# What Makes a Better Binder for a VapC-Family Toxin?

The target is the type II toxin-antitoxin system VapC family toxin from Conexibacter.

Target sequence: MVVDSSALLAIVSDEPEARQFSGALLRATDPLLSNVAFVECAQALVDRFGAVGATQLDHLVHALGLRRVPVDDALASAAADCCRSFGSGPAPAWLDAGGWISCALAHTLDRPLLFKGGDFLRTDVAVAC

Starting binder: MSKKEKYYKKLEKYIKKNKDYLKKKVEEAMKSPEGQKEFFDLLRKIAKELGIEEDLIFTRLENYEGSPASQIILMIIFNYIEEV

A model of the two together, with the target as the first chain:
Amino acid sequence: MVVDSSALLAIVSDEPEARQFSGALLRATDPLLSNVAFVECAQALVDRFGAVGATQLDHLVHALGLRRVPVDDALASAAADCCRSFGSGPAPAWLDAGGWISCALAHTLDRPLLFKGGDFLRTDVAVAC
Amino acid sequence: MSKKEKYYKKLEKYIKKNKDYLKKKVEEAMKSPEGQKEFFDLLRKIAKELGIEEDLIFTRLENYEGSPASQIILMIIFNYIEEV
Repeated sequence: MVVDSSALLAIVSDEPEARQFSGALLRATDPLLSNVAFVECAQALVDRFGAVGATQLDHLVHALGLRRVPVDDALASAAADCCRSFGSGPAPAWLDAGGWISCALAHTLDRPLLFKGGDFLRTDVAVAC
Repeated sequence: MSKKEKYYKKLEKYIKKNKDYLKKKVEEAMKSPEGQKEFFDLLRKIAKELGIEEDLIFTRLENYEGSPASQIILMIIFNYIEEV
């Protein structure tokens, strides 16, 4: 399972989806977090808790068993391909770079994506829950 | 089924039977360092009784007492218990 920052932040903020996402995340065998999604979470936690928020993210990643994934040239190219395929046309997905990387990671590993937001449903990603 | 998935199935059966008690213990854990220590000690005891050999997420938090991370993890655990 790949975890997008949108899902982790929904959990952190105790949004309505947090219960379903919490269960899916805790049961996941090898949950993956891209390094771009990690930075997105770090920014949100620093905004919420101040400078200590970055340290707290490291603790959460360890405690949740999230494996960080670097964005190498192959993953960046796969994300660009996802953006070309789904980011234009009559019903485009409105994702940021982190969203495209999360989709590409899920696609290349043939794993479902845990996310929040309808724009991900305008891609071919397998839904985790 | 992965080994982790099998362990969570055993844990969920216990949670369903003890839901109200466990929710109360998580609420106490959110309120004090003593309650937090008691809750994670309880989870380790439950894991041992259920034959769960892997270190589950819940047992790693002893060193993060009262931090924002420990409160977020306790909220995740509470939400999971509610969902089960």

No binding has been measured here: every structure, contact and outcome below is computed, and every effect is a prediction.

## 1. Y8Q, I72V and I76N

The binder's Y8, in helix 1, packs against the target's L26 and R27. In helix 4, I72 covers V12 and L60, while I76 sits against I11, L26 and L64. How would you rate Y8Q, I72V and I76N together as a modification to the binder's binding?

Result: Harmful, most likely, and by a wide margin. The best design so far remains the starting binder. The model gives no trustworthy placement for the variant, so its new contacts can't be read. One likely factor is I76N, which puts a polar amide among nonpolar target side chains, but the three mutations can't be separated.

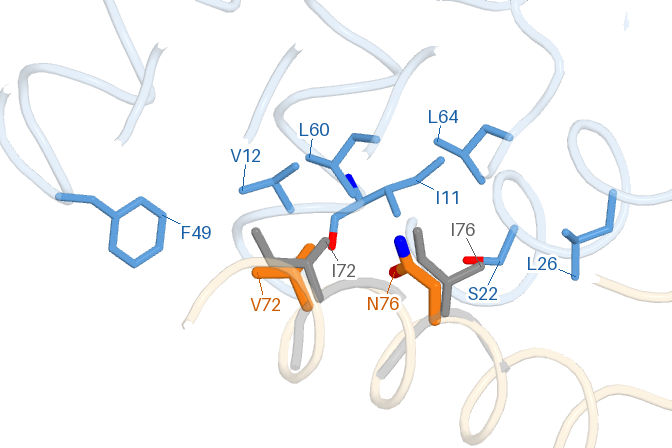
Close-up of I76N and I72V near the target's I11, V12, S22, L26, F49, L60 and L64, with the old side chains gray, the new ones orange and the target's residues blue; the variant is laid onto the earlier design's pose. The close-ups each come from a single predicted structure, whose polar contacts are dashed; the text counts only contacts that most of the models share.

## 2. I57T and I72Q

I57, in helix 3, packs against the target's L26, A63 and L64. I72 covers V12 and L60. Suppose I57T and I72Q were introduced into the binder together. What would happen to its binding?

Result: It would probably weaken, with a large predicted drop, so the starting binder stays the best design so far. Again the variant has no reliable pose. Both mutations put polar groups where the target offers mostly nonpolar surface, a plausible reason for the loss, though the blame can't be divided.

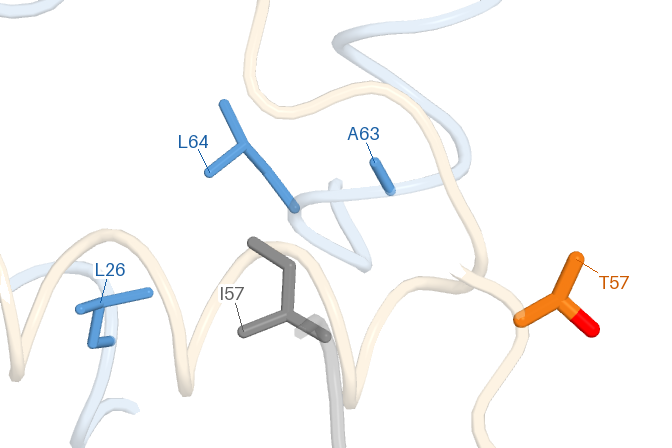
Close-up of I57T with the target's L26, A63 and L64, the variant laid onto the earlier design's pose.

## 3. P68E

P68 lies in the loop just before helix 4 and rests on the target's Q56. Thinking about P68E for the binder: is it worth it?

Result: Probably not; binding is predicted to fall a long way, and the best design so far is unchanged. Here a single mutation carries the whole effect. With no dependable pose to inspect, the cause is uncertain, but a charged, flexible side chain is probably a poor replacement for compact, nonpolar proline.

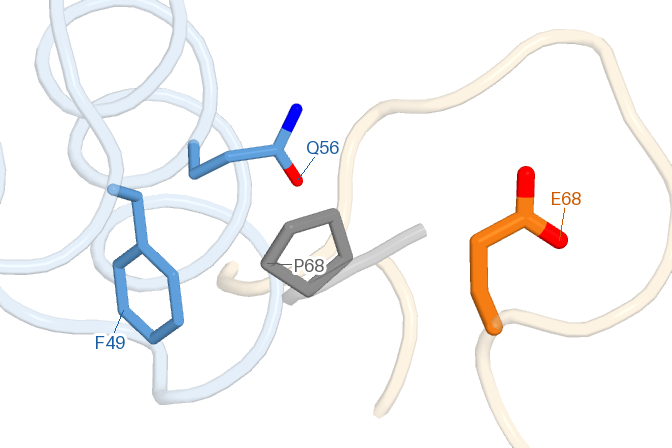
Close-up of P68E with the target's F49 and Q56, the variant laid onto the earlier design's pose.

## 4. R60H and Y64Q

Both residues are in helix 3. The side chain of R60 hydrogen-bonds to the backbone of the target's H62, and Y64 packs against H59. After R60H and Y64Q, does the binder attach to the target better than before?

Result: No, it is predicted to attach much less well, and the starting binder is kept. The pose is too uncertain to show what replaces the old contacts. Histidine is shorter than arginine, and glutamine lacks tyrosine's aromatic ring, so either change could cost contact; the pair doesn't say which matters more.

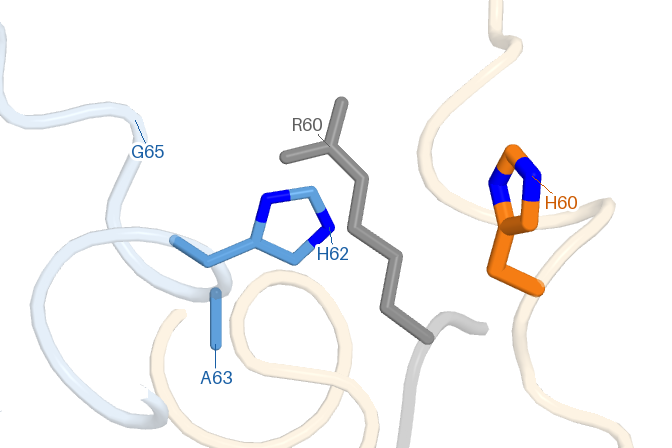
Close-up of R60H with the target's H62, A63 and G65, the variant laid onto the earlier design's pose.

## 5. M75I

M75, in helix 4, packs against the target's V12 and D14. Could M75I boost the binder's affinity for the target?

Result: No, binding likely stays about level, and the best design so far does not change. I75 makes only slight contact with I11, while N79 gains a hydrogen bond to the target's S22. That new bond may offset the thinner packing, since isoleucine is nonpolar like methionine but reaches less far.

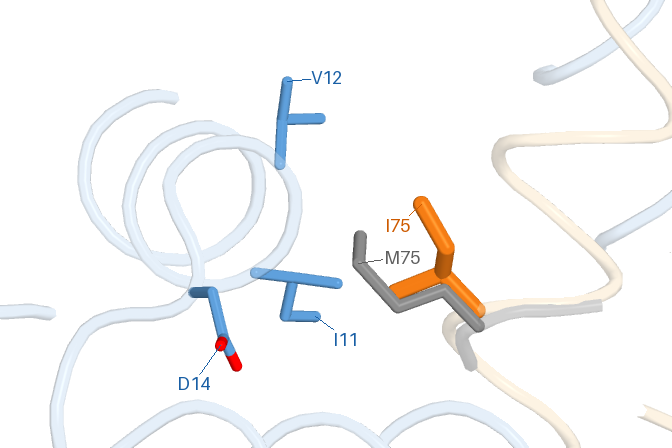
Close-up of M75I with the target's I11, V12 and D14.

## 6. N79E

N79, one helical turn after M75, hydrogen-bonds to the target's D14 and packs against R19. Relative to the best design so far, is the N79E variant a tighter or a looser binder of the target?

Result: Looser, by a large predicted margin, so N79 stays. The variant's pose can't be trusted, but charge suggests a reason: glutamate would bring a negative side chain close to D14, which is also negative. The nearby positive R19 evidently does not make up for it in the prediction.

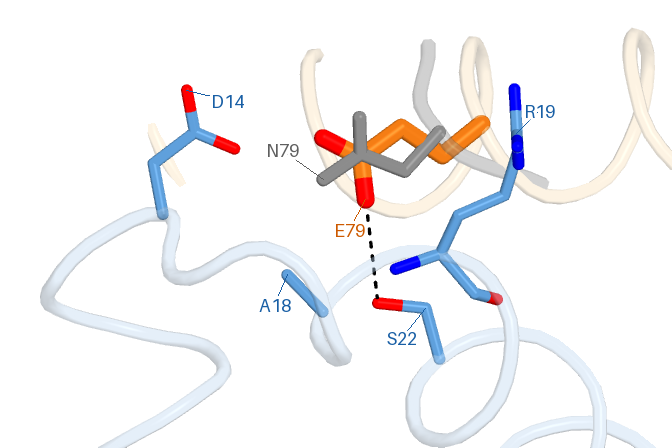
Close-up of N79E with the target's D14, A18, R19 and S22.

## 7. E12W and R60Y

E12, in helix 1, forms a salt bridge with the target's R27. R60, in helix 3, hydrogen-bonds through its side chain to the backbone of H62. How would you rate E12W and R60Y as a joint modification to binding?

Result: Harmful, most likely, and severely so; the starting binder is still the best design so far. No believable pose emerges. E12W removes the negative partner of R27, and R60Y removes a positive charge, so both give up polar interactions for aromatic bulk. Their separate costs remain unknown.

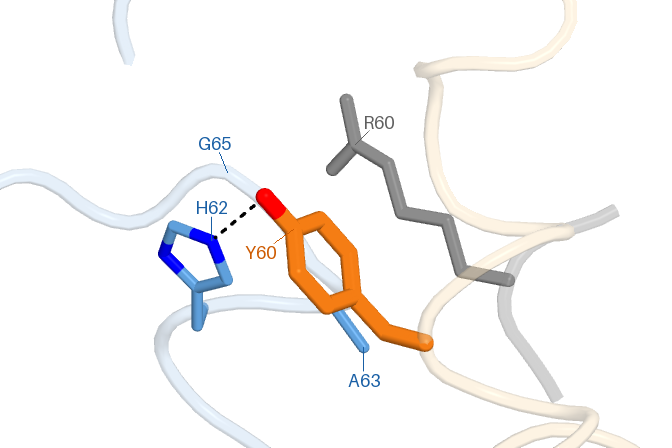
Close-up of R60Y with the target's H62, A63 and G65.

## 8. Y8M and Y80F

Y8 packs against the target's L26 and R27 from helix 1; Y80 packs against G23 and L26 from helix 4. Suppose Y8M and Y80F were introduced together. What would happen to binding?

Result: It would likely improve, and by a large margin. This variant becomes the best design so far, and both mutations are carried forward. M8 keeps R27 but loses L26, while F80 keeps G23 and L26 and adds R27. Elsewhere, K4's side chain gains a hydrogen bond to the backbone of L26, and M75 now reaches I11. Dropping two polar hydroxyls near L26 may help, but the pair shares the credit.

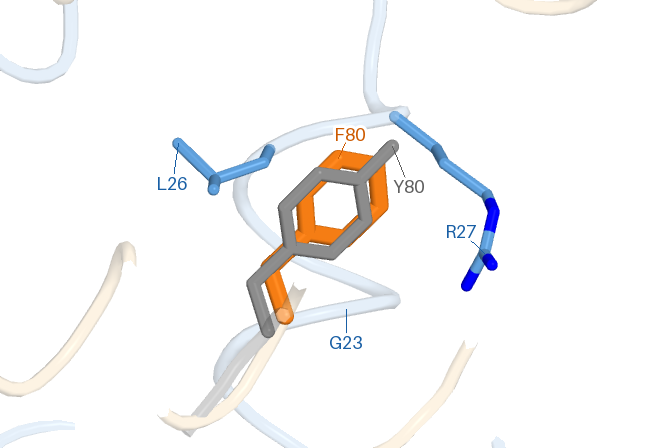
Close-up of Y80F with the target's G23, L26 and R27.

## 9. N79T

In the new best design, N79 packs against the target's R19 and hydrogen-bonds to S22. Is N79T worth trying?

Result: Probably not; binding is predicted to fall sharply, and N79 is retained. T79 still packs against R19, but the hydrogen bond to S22 is gone. M75 also loses I11 and V12, and E82 loses R19. Threonine is shorter than asparagine and has no amide, which probably explains the missing bond.

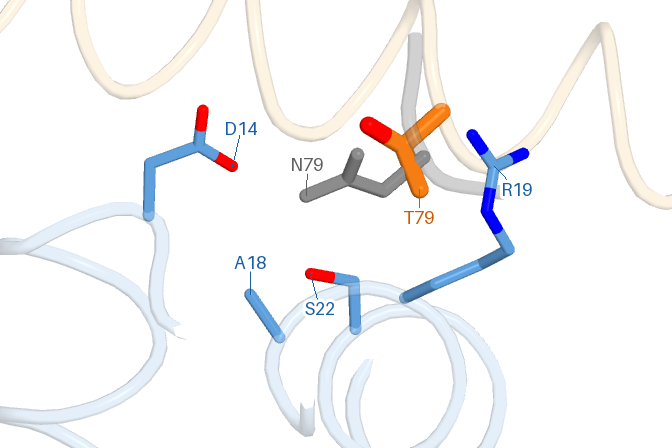
Close-up of N79T with the target's D14, A18, R19 and S22.

## 10. L56G

L56 sits in the loop leading into helix 3 and has no steady contact with the target. After L56G, does the binder attach better than before?

Result: Yes, it is predicted to attach better. L56G joins Y8M and Y80F in the best design so far. G56 doesn't touch the target either, so the effect must be indirect. Y64 gains H62 and A63, and S67 gains a hydrogen bond to H59. In exchange, P68 loses F49 and Q56, and A69 loses its backbone hydrogen bond to Q56. Glycine's flexibility may let the neighboring segments settle differently.

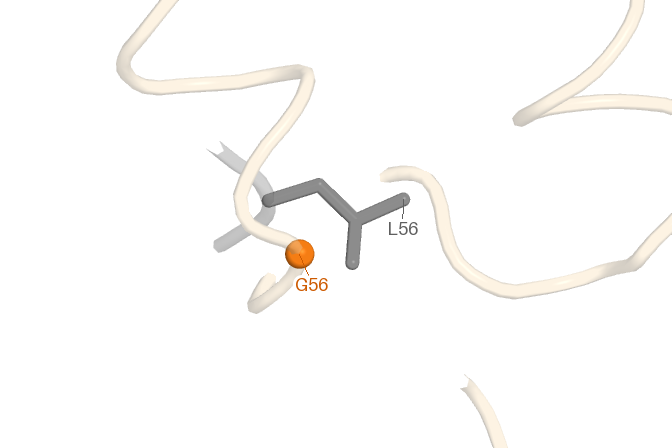
Close-up of L56G, with no target residue close enough to be drawn.

## 11. A69L and M75Y

Both positions are in helix 4. A69 packs against the target's Q56, H59 and L60; M75 packs against V12 and D14. Could A69L and M75Y boost binding?

Result: No, they likely reduce it greatly, and neither is kept. L69 touches F49 and Q56 but gives up H59 and L60. Y75 packs against I11, D14 and A18 and even hydrogen-bonds to D14. R60 gains contacts with H62, yet Y64 loses H62 and S67 loses its bond to H59. The added bulk probably shifts the fit, though the pair hides which mutation does more.

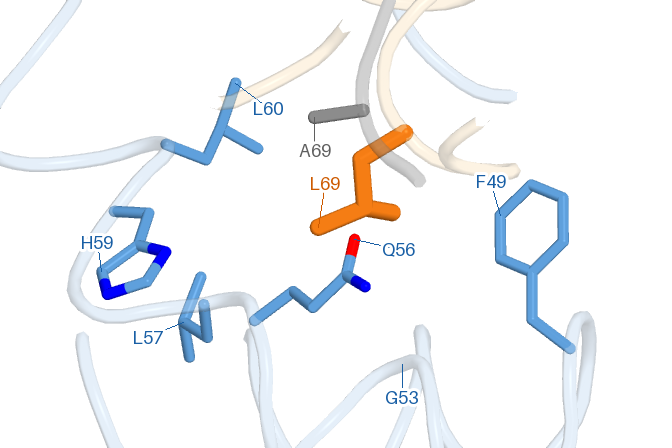
Close-up of A69L with the target's F49, G53, Q56, L57, H59 and L60.

## 12. I57V, I73L and F78L

I57 packs against the target's L26. I73, in helix 4, lightly touches L60 and A63, and F78, in the same helix, has no steady target contact. Relative to the best design so far, does this variant bind tighter or looser?

Result: Neither; the predicted affinity is about the same, and the best design so far stands. V57 touches L26 and A63 only lightly, L73 packs more fully against L60 and A63, and L78 remains out of contact. L61 loses A63. All three mutations swap one nonpolar side chain for another, which fits the small net effect.

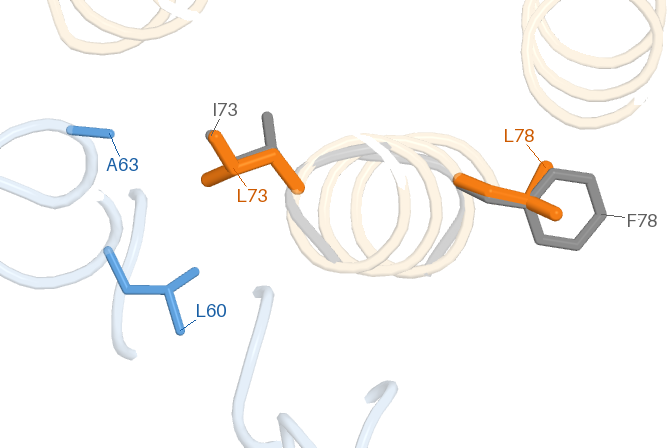
Close-up of I73L and F78L with the target's L60 and A63.

## 13. I57V

Now the helix 3 mutation is taken alone, with I57 again packed against the target's L26. How would you rate I57V as a modification to binding?

Result: Neutral, most likely, so I57 is kept. V57 still packs against L26. Valine is slightly smaller but just as nonpolar, which probably explains why so little changes.

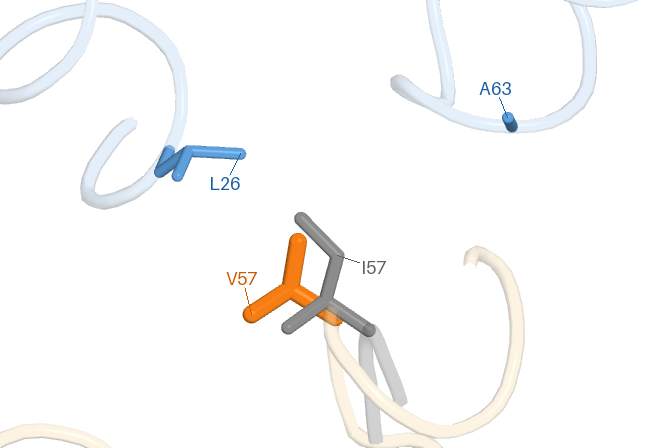
Close-up of I57V with the target's L26 and A63.

## 14. E65I and Q71N

E65, in the loop after helix 3, and Q71, in helix 4, have no steady contact with the target. Suppose E65I and Q71N were introduced. What would happen?

Result: Probably little change at all, and the best design so far is untouched. Neither new residue meets the target, and A69 loses its packing on Q56. With both mutations off the interface, a small effect is unsurprising.

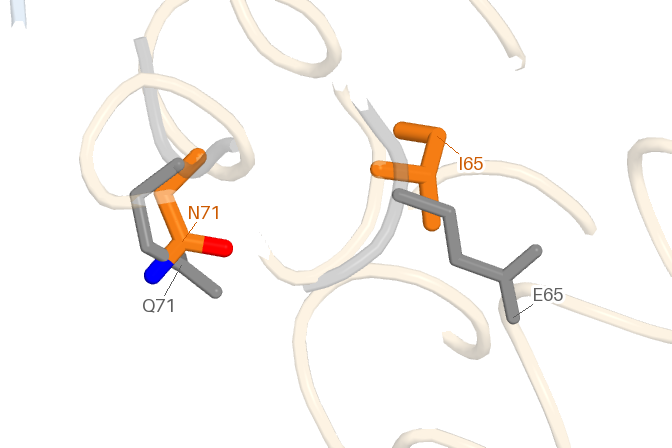
Close-up of E65I and Q71N, with no target residue close enough to be drawn.

## 15. E12A and V84A

E12 holds its salt bridge with the target's R27, and V84, at the binder's tail end, lightly touches the same arginine. Are E12A and V84A worth it?

Result: Probably not; binding is predicted to fall, clearly though not drastically, and both original residues stay. Neither alanine makes steady contact, and F80 also loses R27. Losing the negative charge opposite R27 is the likeliest reason, though V84A may contribute.

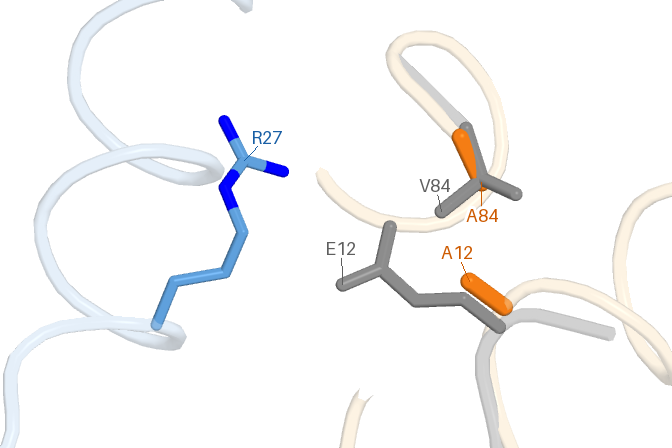
Close-up of E12A and V84A with the target's R27.

## 16. R60N, Y64G and E83Y

R60's side chain hydrogen-bonds to the backbone of the target's A63 and packs against A63 and G65. Y64 packs against H59, H62 and A63 and hydrogen-bonds to H62. E83, in helix 4, packs against R19. With all three mutated, does the binder attach better?

Result: No, it is predicted to attach much less well, and none of the three is carried forward. N60 hydrogen-bonds to the backbone of H62 and packs against H62 and A63, and Y83 touches R19 and Q20. G64 touches nothing steadily, and S67 loses its bond to H59. Glycine has no side chain to replace the tyrosine ring, a likely part of the loss, but the mutations aren't isolated.

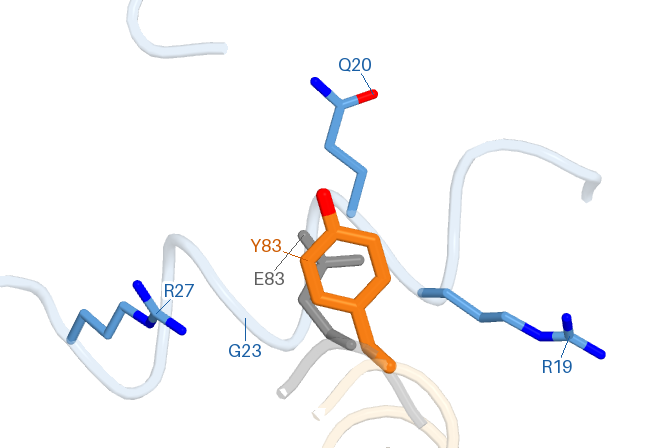
Close-up of E83Y with the target's R19, Q20, G23 and R27.

## 17. P33K, A47I and E65I

P33 and A47 are in helix 2, and E65 is in the loop after helix 3. None has steady contact with the target. Could P33K, A47I and E65I boost binding?

Result: Yes, they likely do, by a plain margin, and all three are carried forward. The new residues still don't touch the target. Instead, I57 gains L64, and F58 and L61 both gain L26, while A69 loses Q56 and H59. The contacts don't explain how distant mutations bring this about, nor which one matters.

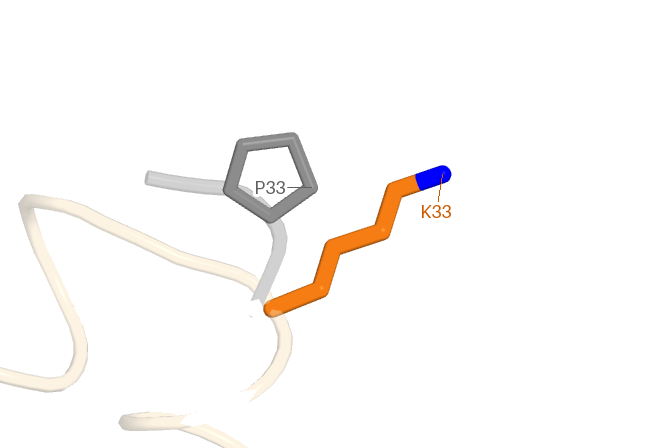
Close-up of P33K, with no target residue close enough to be drawn.

## The final design

The overall best is this last variant, which combines Y8M, Y80F, L56G, P33K, A47I and E65I. It is predicted to bind far better than the starting binder.

Final binder: MSKKEKYMKKLEKYIKKNKDYLKKKVEEAMKSKEGQKEFFDLLRKIIKELGIEEDGIFTRLENYIGSPASQIILMIIFNFIEEV

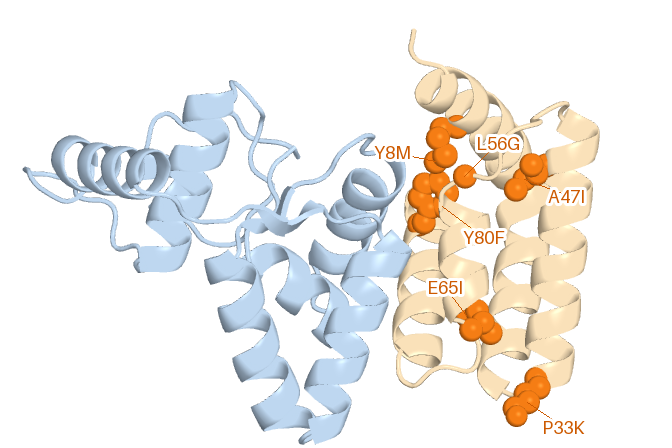
The whole final complex, with the target pale blue, the binder pale orange, and the side chains that differ from the start shown as orange spheres.

## What this target wants from a binder

The predictions favor a nonpolar core facing the target's I11, V12, L26, L60, A63 and L64. Binder positions 57, 72 and 76 supply much of it. Valine serves as well as isoleucine at 57, while the variants with polar residues at these three positions all fall sharply, always in combination. At 8 and 80, methionine and phenylalanine are favored as a pair over two tyrosines.

Around that core, polar side chains need the right partners. N79 has the clearest case: glutamate and threonine each fail alone, so an asparagine that can hydrogen-bond to D14 or S22 looks valuable. A negative residue at 12 suits R27, and R60 and Y64 seem worth keeping near H59, H62 and A63, though every test of these three positions came with other mutations.

P68 should not become glutamate. Position 75 accepts isoleucine, but tyrosine there, tried alongside a larger residue at 69, goes with a large loss despite a new hydrogen bond. An extra contact is therefore no guarantee of a better prediction.

Finally, residues away from the interface deserve attention. L56G is predicted to help on its own, and the P33K, A47I and E65I set helps as a group, all without touching the target.